Interviewer: The target is a tetracycline repressor TetR C-terminal domain-containing protein from Streptosporangiaceae, with this sequence: MFAQVELPDPGLPWQEQIRSAALSMYRAFRRHPVVPLALVTDRANPTSVQAMSRVDALVGALYAGGFDDEGAWRALGAVNALVYGSLSLSTGGFAGNTQEHAGAAGVEAYITELNPVALPHFSRLLRWTRGGGVDPEADFTQALDTLIRGLEDS

The starting minibinder is: SREWLFVFIIMLEYSATDFENKEALEALRQSISGILARFGPRMKNPFHRQFLEATRAKVKEEIAQ

Designer: All structures and binding outcomes here are computed predictions, and none has been measured.

Interviewer: Tell me whether methionine in place of the binder's Ser15, with lysine in place of Phe19, affects binding.

Designer: It seems to: predicted binding weakens sharply. Ser15 originally sits against the target's Ser24 and Met25, and Phe19 against its His32. The variant has no reliable bound structure. Methionine may crowd a space suited to serine, but losing the aromatic ring could also matter.

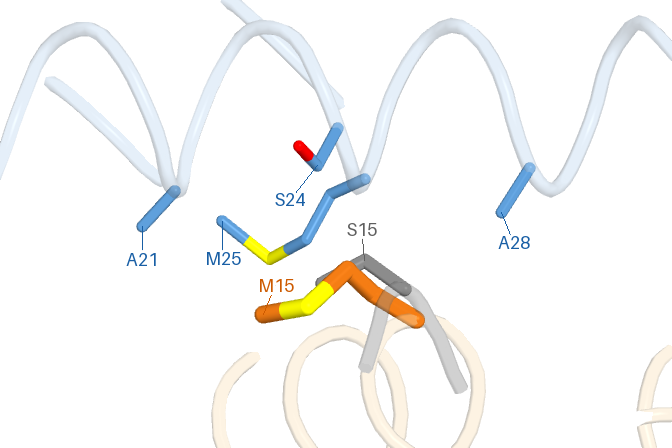
Methionine in place of binder Ser15 near target Ser24 and Met25, with the old side chain gray, the new one orange and target residues blue. Each close-up shows one of several predicted models, with close polar atoms joined by dashes; the description keeps to bonds found in a majority of the models.

Interviewer: Does glutamate in place of Trp4, with threonine in place of Val7, leave binding intact?

Designer: No, the pair impairs predicted binding. Trp4 lies against the target's Trp73, Leu76, Gly77 and Asn80, while Val7 only grazes its Asn80 and Tyr84. The new arrangement is uncertain, though a charged glutamate probably replaces that broad ring poorly.

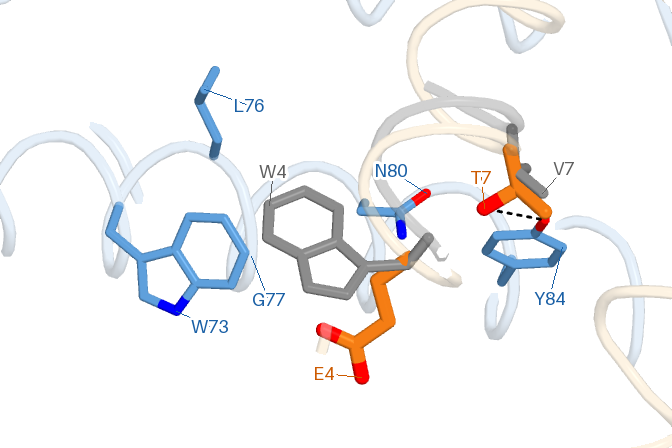
Glutamate and threonine in place of binder Trp4 and Val7, near target Trp73, Asn80 and Tyr84.

Interviewer: What does glycine in place of Leu5, with tyrosine in place of Asn21, do to binding?

Designer: It greatly weakens modelled binding and leaves the binder's placement unresolved. The old contacts explain little: Leu5 just brushes the target's Trp73, and Asn21, in a binder loop, makes no lasting contact. Flexible glycine might destabilize the first helix.

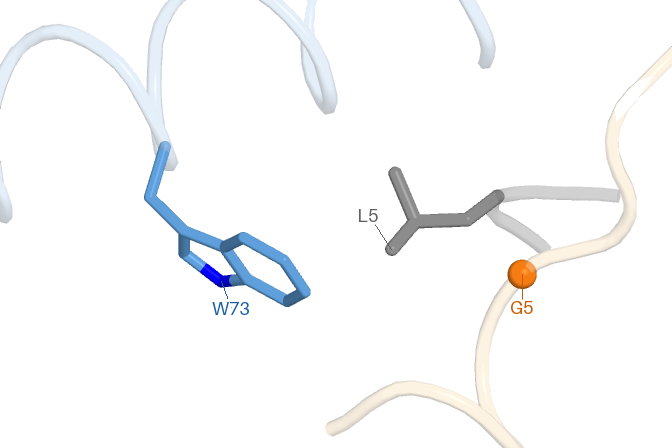
Glycine in place of binder Leu5 near target Trp73, with the variant overlaid on the earlier design's pose.

Interviewer: Say the binder has threonine in place of Tyr14 and histidine in place of Phe51. Gain, loss, or no real change?

Designer: A predicted loss. Tyr14 meets the target's Ala28, Phe29, His32 and Val34, and hydrogen bonds to the His32 backbone. Phe51 nestles among the target's Phe29, Tyr84 and Phe94. The new contacts are unclear, but both smaller side chains plausibly give up aromatic packing.

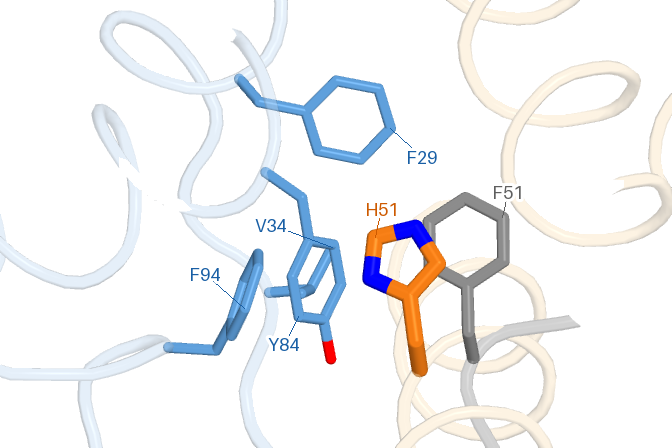
Histidine in place of binder Phe51, near target Phe29, Tyr84 and Phe94.

Interviewer: Is histidine in place of Phe19, with leucine in place of Glu53, an improvement over the best design so far?

Designer: No, it's predicted to be on par. Histidine keeps a ring against the target's His32, and leucine, like glutamate, only skims its Leu37 and Val40. Contacts appear elsewhere, including a hydrogen bond from binder Lys58 to the backbone of target Pro33, without evident benefit. The starting design stays.

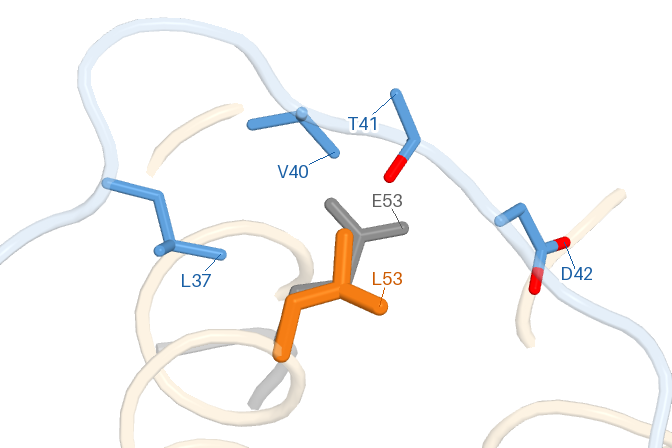
Leucine in place of binder Glu53, near target Leu37 and Val40.

Interviewer: Tell me whether asparagine in place of Leu5, with valine in place of Phe51, affects binding.

Designer: Apparently so: computed binding falls steeply, and no dependable complex emerges. Valine is probably too short to fill Phe51's place among the target's Phe29, Tyr84 and Phe94. Asparagine, a poor helix former, may contribute even though Leu5 hardly reaches the target.

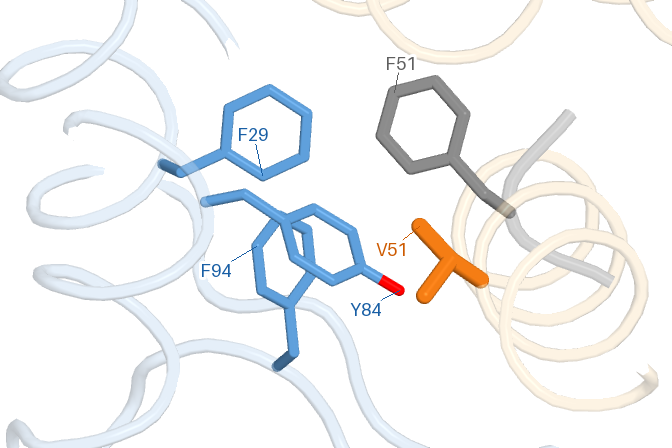
Valine in place of binder Phe51, near target Phe29, Tyr84 and Phe94.

Interviewer: Does binding survive glycine in place of Glu13 and leucine in place of Gly34?

Designer: It is predicted to suffer. Glycine cannot keep Glu13's salt bridge to the target's Arg54, and leucine adds bulk where Gly34 lightly touches the target's Thr47. Either could be responsible, and the variant's fit is too uncertain to say more.

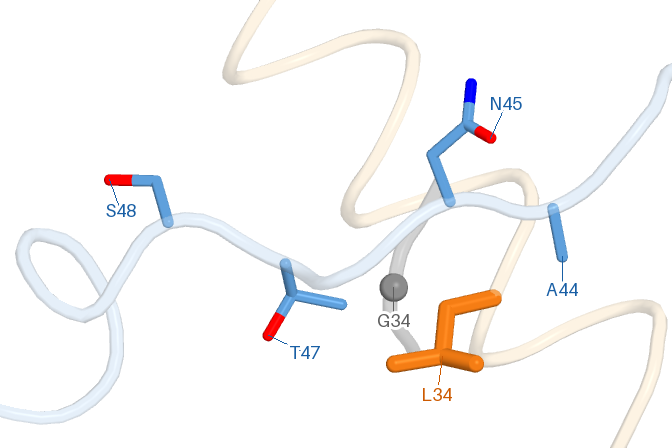
Leucine in place of binder Gly34, near target Asn45 and Thr47.

Interviewer: What do leucine in place of Arg56 and isoleucine in place of Lys60 do?

Designer: They strengthen predicted binding. On the binder's third helix, Arg56 only grazes the target's Asp42 and Arg43, and Lys60 has no regular partner. Now Leu56 rests on target Val40 and Ile60 on target Asp42. Nonpolar side chains seem to fit this target loop better than long, charged ones. Both carry forward, with the credit undivided.

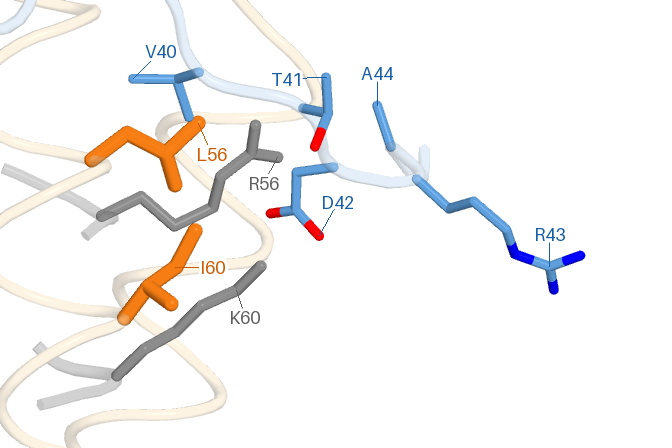
Leucine and isoleucine in place of binder Arg56 and Lys60, near target Val40, Asp42 and Arg43.

Interviewer: Is threonine in place of Ala27, with arginine in place of Glu53, better than the best design so far?

Designer: Yes, a predicted improvement, and both are kept. The contacts don't show why: Thr27, like alanine, has no steady partner, and Arg53, like glutamate, just brushes the target's Val40. Elsewhere, binder Lys58 gains contact with target Pro33.

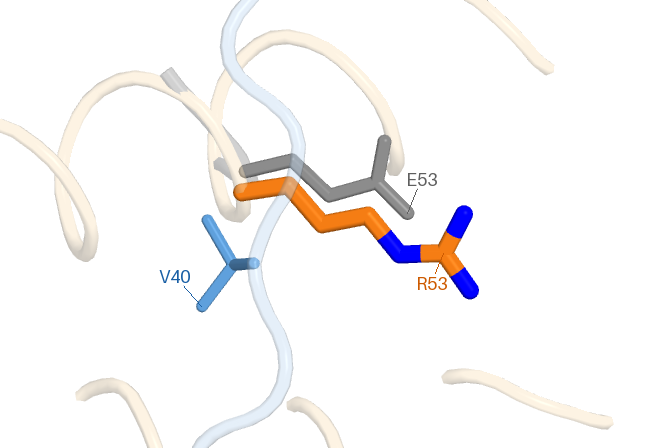
Arginine in place of binder Glu53, near target Val40.

Interviewer: Tell me whether aspartate in place of Ser31, with glutamate back in place of Arg53, changes binding.

Designer: It seems to: modelled binding is much weaker. Ser31 only skims the target's Ser48 and Ala51, whereas Asp31 contacts its Thr47 and hydrogen bonds to its Ser48. Glu53 meets target Leu39. The added contacts may not repay the cost of partly burying a charge, and undoing the arginine could also hurt.

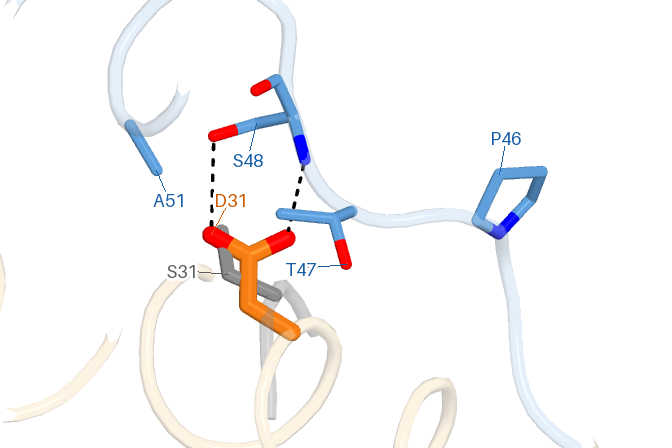
Aspartate in place of binder Ser31, near target Thr47, Ser48 and Ala51.

Interviewer: Does arginine in place of Glu13, on its own, leave binding intact?

Designer: No, it severely impairs predicted binding, leaving no trustworthy bound arrangement. Glu13 touches the target's Ala51 and forms a salt bridge with its Arg54. Arginine would put like charges together. Alongside the earlier design with glycine here, this suggests the negative charge matters.

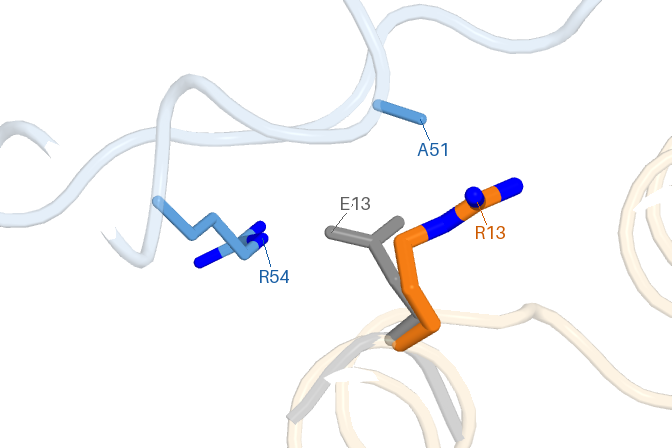
Arginine in place of binder Glu13, near target Ala51 and Arg54.

Interviewer: What happens with histidine in place of Trp4 and alanine in place of Ile60?

Designer: Expected binding weakens greatly. His4 still meets the target's Trp73, and its backbone hydrogen bonds to target Asn80, but the packing against target Leu76 and Gly77 is gone. Ala60 no longer reaches target Asp42. Both substitutions shrink the contact surface, which likely explains the loss.

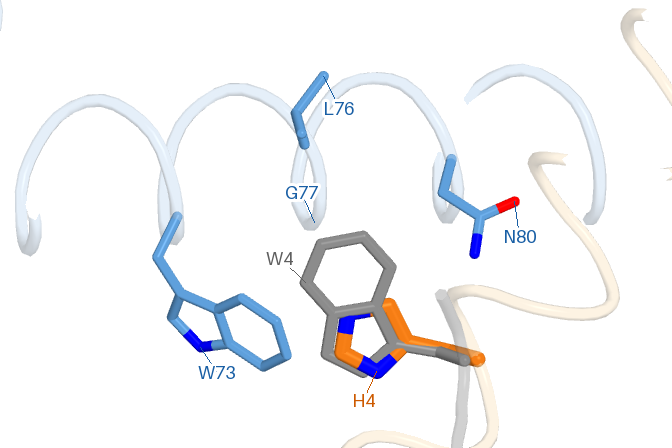
Histidine in place of binder Trp4, near target Trp73, Leu76, Gly77 and Asn80.

Interviewer: Say we put proline in place of Arg2. Gain, loss, or no real change?

Designer: No real change in predicted binding, so arginine stays. Arg2 leans on the target's Trp73 and proline doesn't, so that contact looks dispensable. Proline is also often tolerated at the very start of a helix.

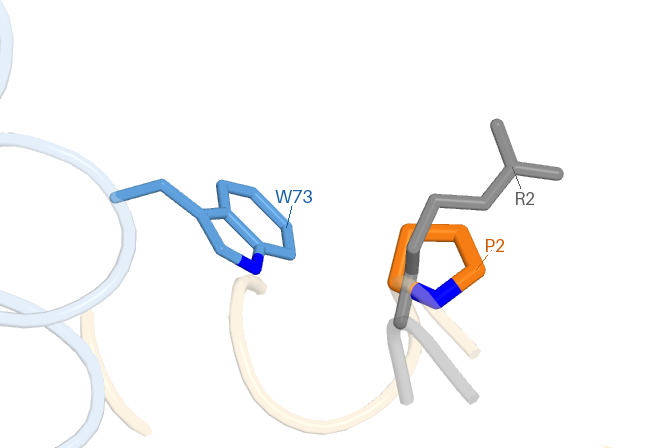
Proline in place of binder Arg2, near target Trp73.

Interviewer: Does asparagine in place of Met11, with glutamine in place of Leu12, improve on the best design so far?

Designer: No, it's a large predicted step backward. Both new residues still touch the target's Met25, but position 11 loses target Val83 and position 12 loses target Leu58. Polar amides probably suit this greasy surface poorly, since they must shed water with few hydrogen bonds in return.

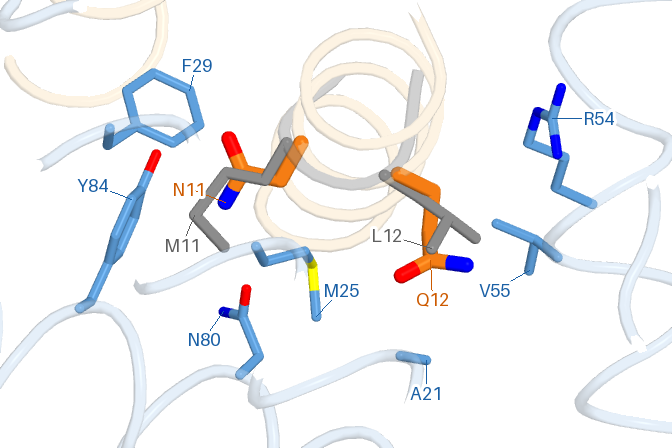
Asparagine and glutamine in place of binder Met11 and Leu12, near target Met25, Phe29, Arg54 and Val55.

Interviewer: Tell me whether leucine in place of Arg29 affects binding.

Designer: It seems to: computed binding drops sharply. Arg29, on the binder's second helix, forms a salt bridge with the target's Asp42, while leucine finds no lasting partner. New contacts elsewhere, including binder Met11 against target Tyr84 and Phe94, don't compensate, so the charge pair appears important.

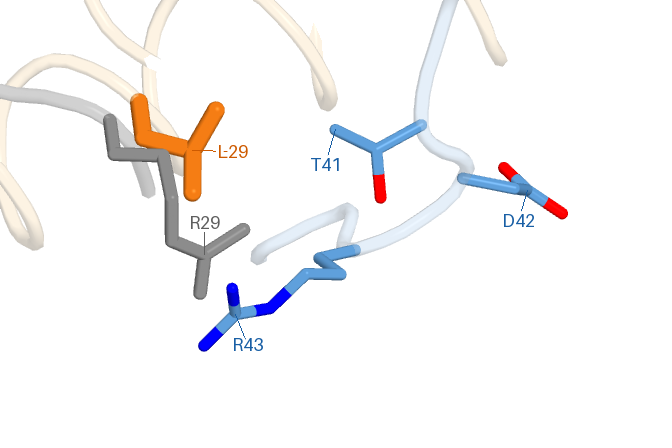
Leucine in place of binder Arg29, near target Asp42.

Interviewer: Does valine in place of Thr27 leave binding intact?

Designer: No, predicted binding is far weaker. Thr27 makes no consistent target contact, and valine merely grazes the target's Ser48, so the contacts don't account for it. The two are similar in shape, which hints that threonine's hydroxyl matters.

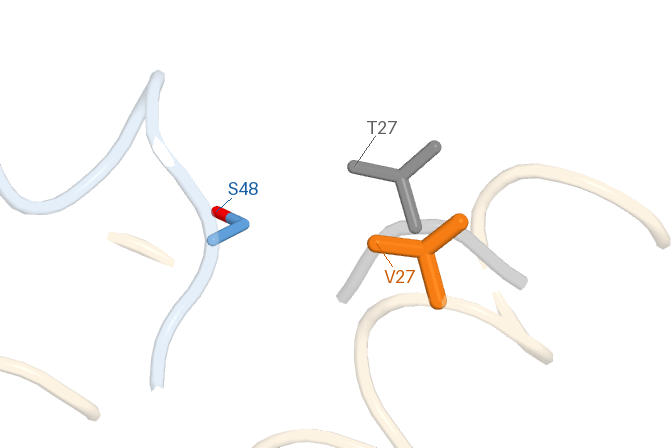
Valine in place of binder Thr27, near target Ser48.

Interviewer: What does threonine in place of Ser31 do to binding?

Designer: It strengthens modelled binding, giving a new best design so far. Serine only brushes the target's Ser48 and Ala51, while threonine settles against that alanine. Its extra methyl group probably fills a small gap without bringing the charge that aspartate does.

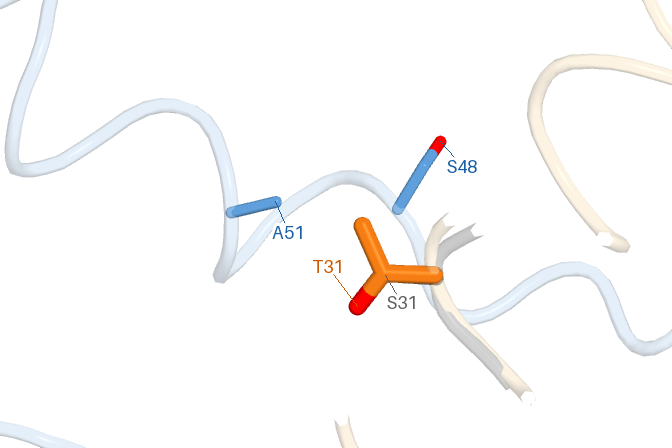
Threonine in place of binder Ser31, near target Ser48 and Ala51.

Interviewer: Say we put isoleucine in place of Leu12. Gain, loss, or no real change?

Designer: A predicted loss, so leucine stays. Isoleucine keeps the target's Met25, Arg54 and Val55 but, like glutamine, misses its Leu58. Being hydrophobic seems insufficient here: leucine branches farther from the backbone, which may give it the necessary reach.

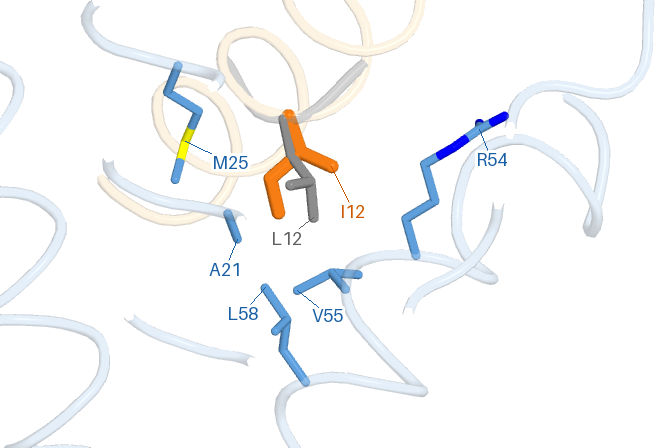
Isoleucine in place of binder Leu12, near target Met25, Arg54, Val55 and Leu58.

Interviewer: Which design is best overall?

Designer: The one combining Thr27, Thr31, Arg53, Leu56 and Ile60, which is predicted to bind far better than the starting design: SREWLFVFIIMLEYSATDFENKEALETLRQTISGILARFGPRMKNPFHRQFLRATLAKVIEEIAQ

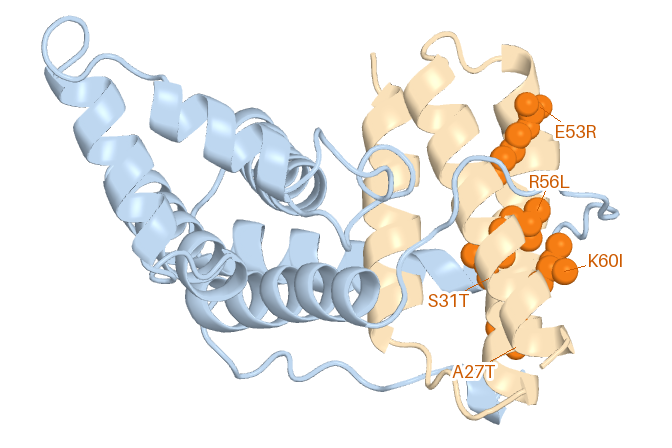
The whole final complex, with the target pale blue, the binder pale orange and side chains that differ from the start as orange spheres.

Interviewer: What does this target want from a binder?

Designer: The predictions favor a hydrophobic face on the binder's first helix. That means a broad ring at position 4 against target Trp73 and Leu76, methionine at 11, and leucine at 12 to reach target Leu58. Binder Phe8 and Ile9 share that face, though neither is varied here. Aromatic residues at binder positions 14 and 51 meet target Phe29. The evidence for positions 4, 11, 14 and 51 comes from paired substitutions, so it is less certain.

Around that core, the predictions favor salt bridges from binder Glu13 to target Arg54 and from binder Arg29 to target Asp42. They also favor binder Thr31 against target Ala51, and the nonpolar pair Leu56 and Ile60 along target Val40 and Asp42. Binder Thr27 is preferred to valine for unclear reasons, Arg53's own contribution is unresolved, and position 2 tolerates proline.

They count against shrinking the core side chains or making them polar, breaking either salt bridge, and assuming that more contacts, or a similar side chain, will preserve binding.